Designing a nanobody against a BLUF domain protein

The target is a BLUF domain protein from Spirosoma pollinicola, possibly just one domain of the full protein.

Target sequence: MAHCIVYFSTSVRLFDQEDILNILQQSHQHNAQAGITGILLYMHGHIIQVVEGEQQAVVALFKRIEMDPRHKNVACVLNQSIAERLFAQWRMGYETLTTQQFGQIRTMIDVDQRLEIPAEENEPAILKTLKAFYKINHQG

Starting nanobody: QVQLVESGGGLVQAGGSLRLSCAASGFTVRNNDMYWYRQAPGKEREWVAAIKGKDGKPEYADSVKGRFTISRDNAKNTVYLQMNSLKPEDTAVYYCYVYHDDFYWGQGTQVTVSA

Predicted complex (target, then binder):
């Protein structure tokens, strides 16, 4: 049993790959000590991040994320328990998205909202979609 | 302890110039990305400029590009914001920011640009 938060945000400037990797490195030690896993996806100023872990650790991390001035318009789109971690082997994976992939993920948020996903039963469609896009962009 | 202290703000006429300083202690500016933000009355704080710690590469918000220059003096552990061709719209409290194991802000320095 783990807790999961998925959020969208907008970076205050356009980040290149080095910027993102530096931001991830800055949080690496805290995430490792708190048992946080997940992925960060980026497309031309749009950030999508999944954070997983023990509930109090995930909630505390998200409060810090909301205070980070390097991004704005933070919108939490998932905040619930999950049966097991989806990204347990990724201390914080990183990938860029195409505009089409970003749109597909945005559509899955609408699907999850319409279906009123039960808290404890099924993997939300947005998480399945994010995991699939992340696997496609890795060497497999 | 990490501390940021801004200075150099003041009252200036439109078209004038000011140079802001951000004196850092508790870490070295050389290895940390440093940012300037500003907050005008009644508005949300907004990003103005950044300088990368690794290579000193500057970056600017569109509204200040060509008018403002961010720089640093690693020996003095200080970051600067040179503001030229100032406009009334630049009136704000200017803040220095760094992430160094936590979020750190300076106390801010007021810049007022009169018409």
């Amino acid at each position: 049993m783990a807790h999961c938060i998925v959020y969208f945000s907008t970076s205050v400037r356009l980040f290149d790959q080095e910027d993102i990797l530096n931001i991830l490195q800055q949080s690496h030690q805290h995430n490792a000590q708190a048992g946080i896993t997940g992925i960060l996806l980026y497309m031309h100023g749009h950030i999508i991040q999944v954070v997983e872990g023990e509930q109090q650790a995930v909630v505390a991390l998200f409060k810090r994320i909301e205070m980070d001035p390097r991004h704005k318009n933070v919108a939490c789109v998932l905040n619930q328990s999950i049966a097991e971690r989806l990204f347990a082997q990724w201390r914080m994976g990183y990938e860029t998205l195409t505009t089409q992939q970003f749109g597909q993920i945005r559509t899955m948020i609408d699907v999850d909202q319409r279906l009123e996903i039960p808290a404890e039963e099924n993997e939300p469609a947005i998480l399945k979609t994010l995991k699939a896009f992340y696997k496609i962009n890795h060497q497999g | 302890q990490v501390q940021l202290v801004e200075s150099g703000g003041g009252l200036v006429q439109a078209g004038g110039s000011l140079r802001l300083s951000c004196a850092a202690s508790g870490f070295t500016v050389r290895n940390n990305d440093m940012y300037w933000y500003r907050q005008a009355p009644g508005k949300e704080r907004e990003w103005v400029a950044a300088i990368k710690g690794k290579d000193g590469k500057p970056e600017y918000a569109d509204s200040v590009k060509g008018r403002f220059t961010i720089s640093r003096d690693n020996a003095k552990n200080t970051v600067y914001l040179q503001m030229n061709s100032l406009k009334p719209e630049d009136t704000a409290v200017y803040y220095c920011y760094v992430y160094h194991d936590d979020f750190y802000w300076g106390q801010g320095t007021q810049v007022t640009v009169s018409a």

The site on the target combines helix residues Glu18, Asp19, Asn22, Gln26, Arg64 and Met67 with loop residues Val12, Arg13, Asp16, Asp68, Pro69 and Arg70. Numbering runs sequentially along each chain and follows no antibody scheme.

Every structure and outcome here is computed, and none comes from a binding measurement. Each design makes one or two swaps in the best nanobody so far, called the reference, and is compared with it.

Q: What does p.Ala50Trp + p.Glu59Phe do in the binder's CDR2 loop?

A: The pair is predicted to be very harmful. In the reference, Ala50 grazes target Arg13, while Glu59 lies against it and forms a salt bridge. With both aromatics, no reliable binding arrangement emerges. Crowding or the lost charge could be responsible.

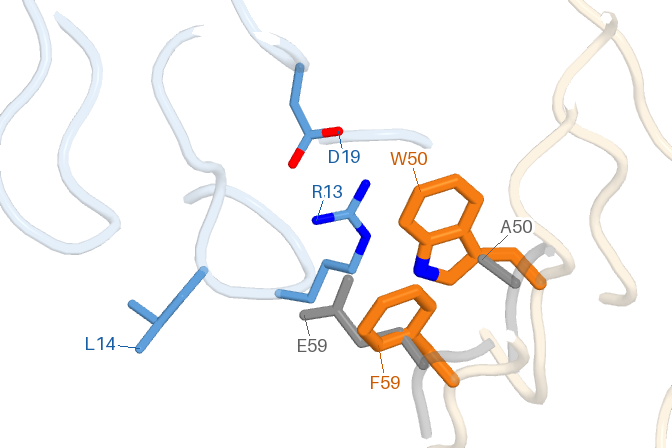
The swaps p.Ala50Trp + p.Glu59Phe with target Arg13, Leu14 and Asp19, showing old side chains in gray, new ones in orange and target residues in blue. Dashes in these pictures mark polar contacts in a single prediction; a bond that most other predictions lack is treated as absent in the text.

Q: How does p.Tyr35Arg, in CDR1, fare?

A: It is predicted to be very harmful. Tyr35 hydrogen-bonds to target Arg13 and rests against Arg70, whereas the variant has no dependable placement. A positive charge between two arginines is probably repelled.

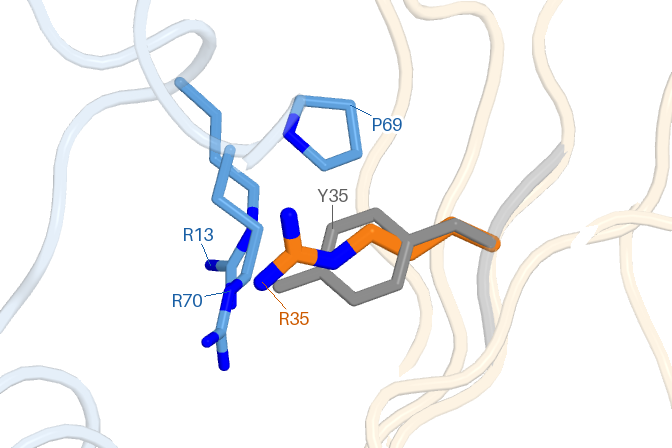
The p.Tyr35Arg variant laid onto the reference pose, with target Arg13, Pro69 and Arg70.

Q: What about p.Tyr35Leu + p.Glu59Gln, spanning CDR1 and CDR2?

A: This design is predicted to be harmful. It removes the hydroxyl and the negative charge that engage target Arg13, and the binding geometry becomes uncertain. Neither swap can be blamed alone.

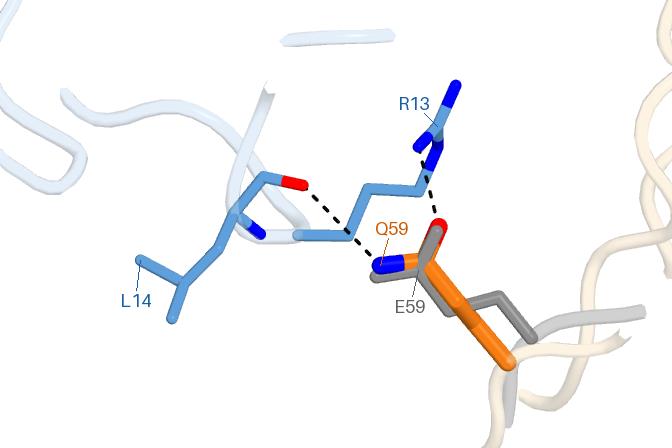
The p.Glu59Gln swap beside target Arg13 and Leu14.

Q: And a small polar residue in CDR1, p.Tyr35Asn?

A: The predicted effect is very harmful, with no convincing complex. Asparagine can hydrogen-bond, but is probably too short to replace tyrosine's contacts with target Arg13 and Arg70.

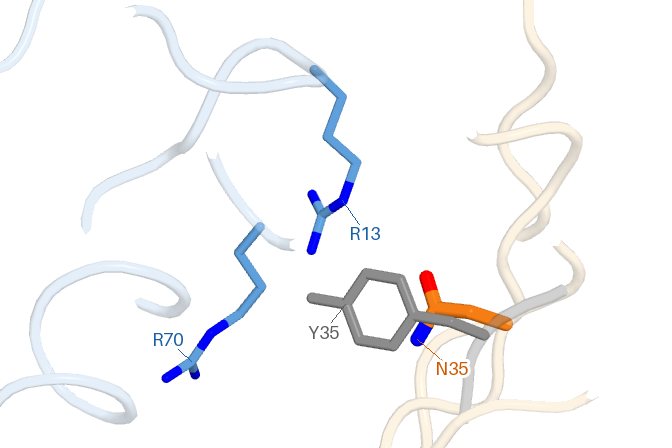
The p.Tyr35Asn swap with target Arg13 and Arg70.

Q: Moving to CDR3, what follows from p.Asp102Trp?

A: Tryptophan is predicted to be very harmful. Asp102 forms a salt bridge with target Arg64, which a bulky neutral ring cannot do. That loss may explain why the variant cannot be placed reliably.

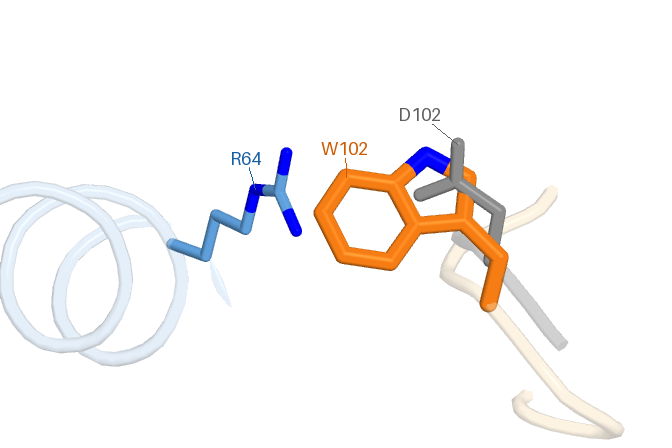
The p.Asp102Trp swap beside target Arg64.

Q: What happens next door, with p.Asp101Asn?

A: The swap is predicted to be harmless, making essentially no difference, so the reference stays. Neither side chain holds a steady contact with the target, which suggests this charge is dispensable.

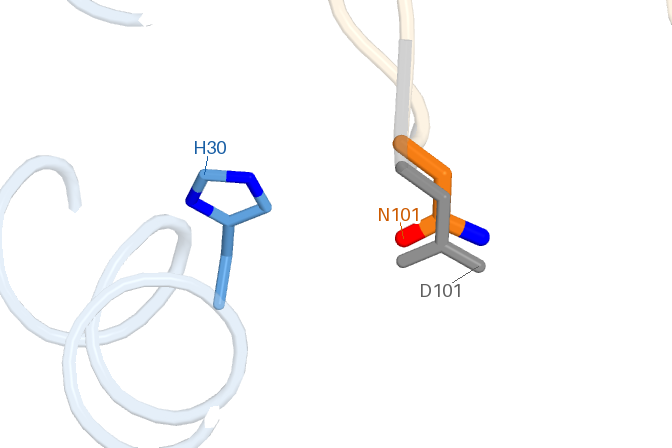
The p.Asp101Asn swap with target His30.

Q: How does CDR3 take p.Tyr97Asp?

A: This one is predicted to be very harmful. Tyr97 rests on target Pro69, and with aspartate the complex is poorly defined. A short, charged side chain is likely a poor partner for proline's nonpolar ring.

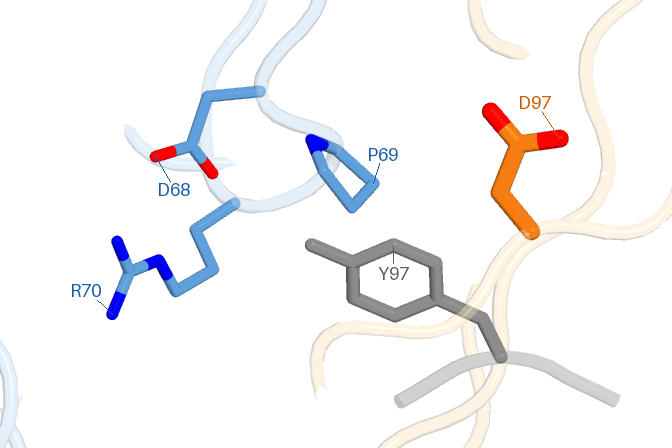
The p.Tyr97Asp swap with target Asp68, Pro69 and Arg70.

Q: Back in CDR1 and CDR2, what comes of p.Tyr35Asp + p.Glu59Trp?

A: Together they are predicted to be harmful. An acid near target Arg13 and Arg70 sounds attractive, but both original polar partners of Arg13 are replaced. No trustworthy pose remains to show which swap matters more.

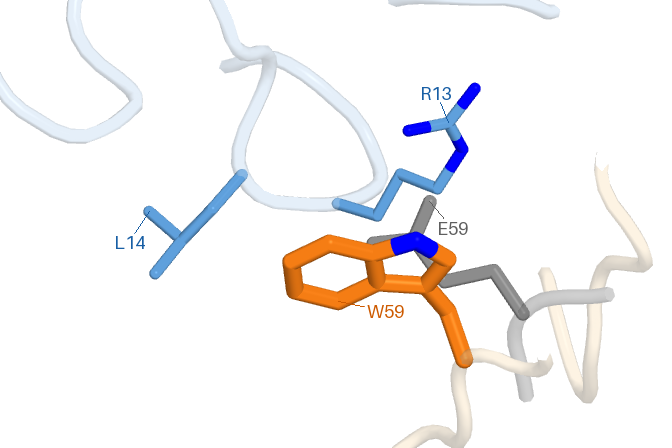
The p.Glu59Trp swap beside target Arg13 and Leu14.

Q: What is the effect of p.Lys52Tyr in CDR2?

A: It is predicted to be very harmful. Lys52 forms salt bridges with target Asp16 and Asp19, while the tyrosine variant finds no clear position. This acidic patch appears to need a positive partner.

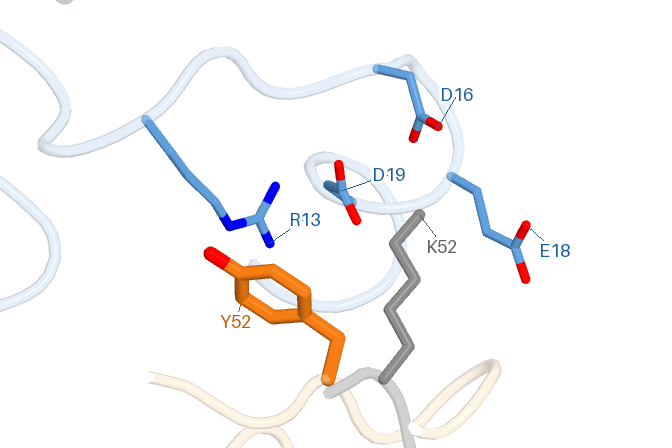
The p.Lys52Tyr swap with target Arg13, Asp16, Glu18 and Asp19.

Q: Suppose a CDR3 ring grows, with p.Tyr99Trp?

A: The larger ring is predicted to be harmful. Tyr99 lies against target Gln26 and Arg70, and tryptophan leaves the binder's placement in doubt, perhaps because it does not fit the same space.

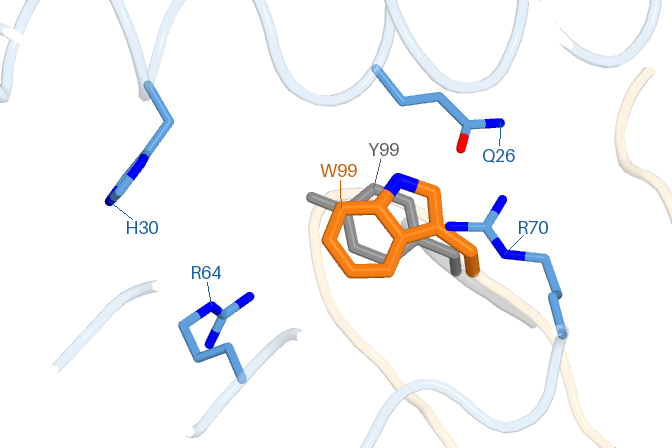
The p.Tyr99Trp swap with target Gln26, His30, Arg64 and Arg70.

Q: What does p.Ala50Asp + p.Asp55Asn do in CDR2?

A: The pair is predicted to be very helpful, and this design becomes the reference. Where alanine only grazed target Arg13, Asp50 forms a salt bridge. Binder position 55, previously without a steady contact, now brushes target Glu18, and binder Lys52 gains a salt bridge to that glutamate.

Meanwhile, target Arg13 loses its hydrogen bond to Tyr35 and its salt bridge to Glu59, and binder Tyr99 comes off target Arg70. Asp50 may be a better placed partner for Arg13, and Asn55 may ease repulsion near Glu18, but their contributions cannot be separated.

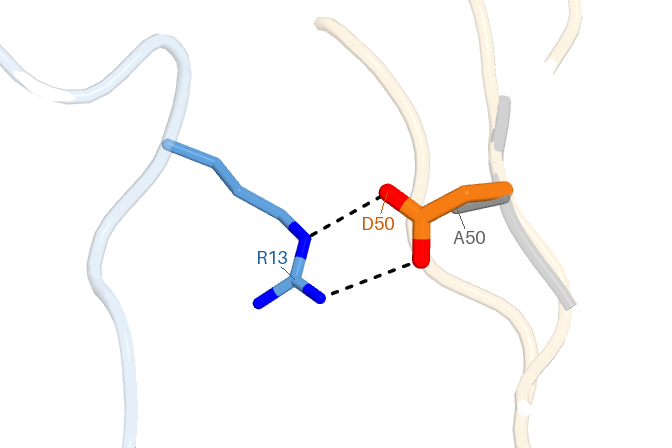
The p.Ala50Asp swap beside target Arg13.

Q: How does p.Asp33Leu, in CDR1, compare with this reference?

A: Leucine is predicted to be harmful. It removes a like-charge pairing with target Asp19, but only skims Asp19 and Asn22. Binder Lys52 also trades its salt bridge to target Glu18 for simple packing and sits near the positive Arg13. These indirect changes may outweigh any relief from repulsion.

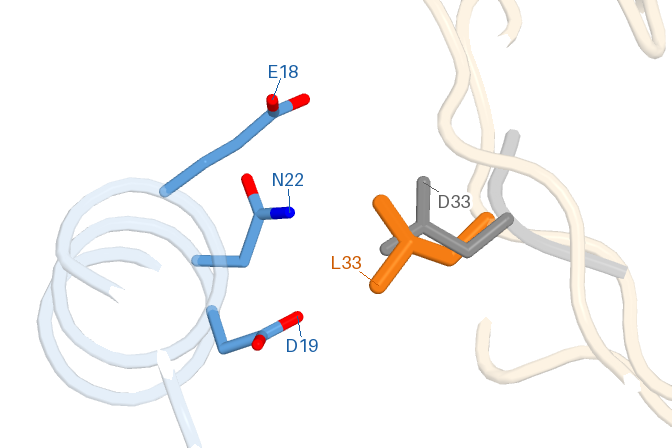
The p.Asp33Leu swap with target Glu18, Asp19 and Asn22.

Q: What about p.Asp102Gln + p.Phe103Tyr in CDR3?

A: The combination is predicted to be harmful. Gln102 loses the salt bridge to target Arg64 and gains no steady contact. Phe103 lies against target Arg64, Met67 and Asp68, whereas Tyr103 keeps only Met67. Either loss could account for the result.

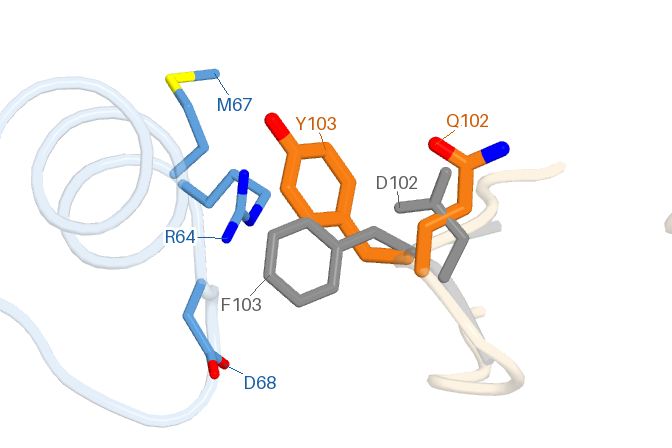
The swaps p.Asp102Gln + p.Phe103Tyr with target Arg64, Met67 and Asp68.

Q: Returning to CDR2, how does p.Asp50Glu + p.Asn55Phe fare?

A: The predicted effect is very harmful. The salt bridge to target Arg13 and the light touch on Glu18 give way to an unresolved complex. Glutamate may be too long despite keeping the charge, or phenylalanine too bulky.

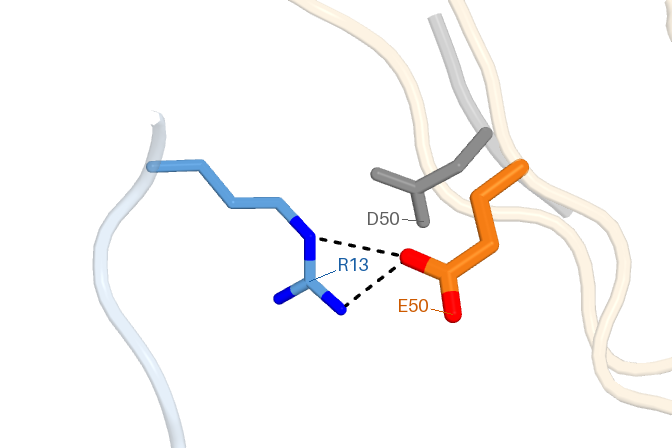
The p.Asp50Glu swap beside target Arg13.

Q: And lengthening an acid in CDR3, with p.Asp102Glu?

A: That is predicted to be harmless, with no real gain, and the reference keeps aspartate. Both acids form the salt bridge to target Arg64, so charge seems to matter more here than length.

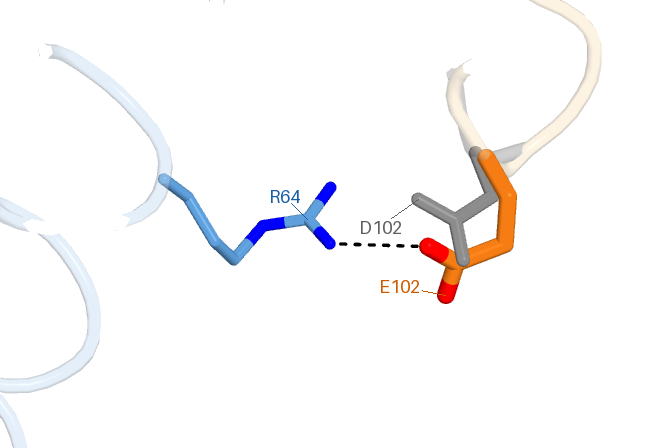
The p.Asp102Glu swap beside target Arg64.

Q: What happens when p.Tyr97Phe removes a hydroxyl from CDR3?

A: The swap is predicted to be helpful and is carried into the reference. Phe97 keeps the contact with target Pro69 and adds Arg70, which binder Tyr99 also regains. Without the hydroxyl, the ring may settle more closely against this loop.

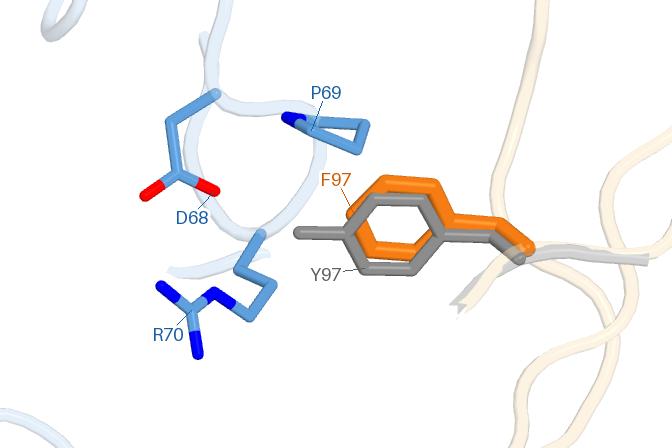
The p.Tyr97Phe swap with target Asp68, Pro69 and Arg70.

Q: What follows from p.Phe97Tyr + p.Phe103Gln, both in CDR3?

A: This design is predicted to be harmful. Tyr97 touches target Pro69 but gives up Arg70. Gln103 stays against target Met67 and Asp68, and exchanges packing against Arg64 for a hydrogen bond to its backbone. Restoring tyrosine undoes the previous gain, so glutamine's own effect is unclear.

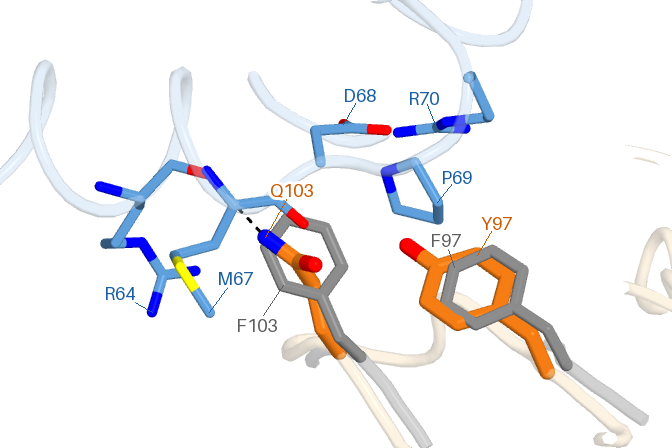
The swaps p.Phe97Tyr + p.Phe103Gln with target Arg64, Met67, Asp68, Pro69 and Arg70.

The best design overall carries p.Ala50Asp + p.Asp55Asn + p.Tyr97Phe. It is predicted to be far better than the start, with a confidently modelled interface.

Final nanobody: QVQLVESGGGLVQAGGSLRLSCAASGFTVRNNDMYWYRQAPGKEREWVADIKGKNGKPEYADSVKGRFTISRDNAKNTVYLQMNSLKPEDTAVYYCFVYHDDFYWGQGTQVTVSA

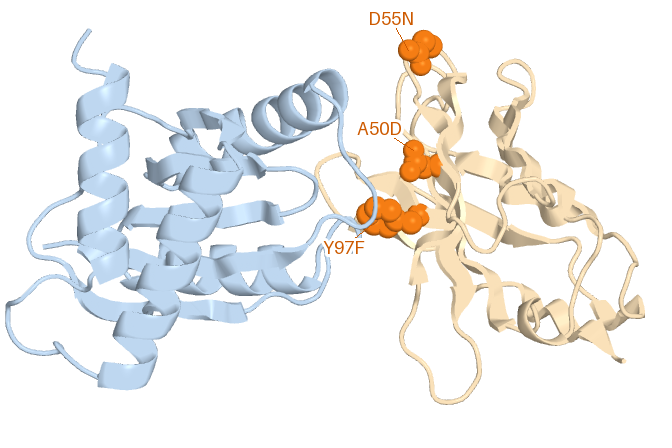
The whole final complex, with the target pale blue, the binder pale orange and the side chains from p.Ala50Asp + p.Asp55Asn + p.Tyr97Phe as orange spheres.

The predictions favor a binder that matches this target's charges: Asp50 for target Arg13, Lys52 for target Asp16, Glu18 and Asp19, and either acid at position 102 for target Arg64. The evidence for Asp50 comes only in combination with a neutral Asn55.

They also favor aromatic rings across the site. Binder Phe97 covers target Pro69 and Arg70, Tyr35 meets Arg70, Tyr99 meets Gln26 and Arg70, and Phe103 lies against Arg64, Met67 and Asp68. The binder's framework contributes too, though it is never varied: Tyr37 and Trp105 contact target Pro69, and Trp47 contacts Val12 and Arg13.

The predictions argue against replacing binder Tyr35, removing the charges at 52 or 102, putting aspartate at 97 or enlarging 99 to tryptophan. They also prefer Asp33 to leucine: although it sits near target Asp19, it hydrogen-bonds to target Asn22 in the final model.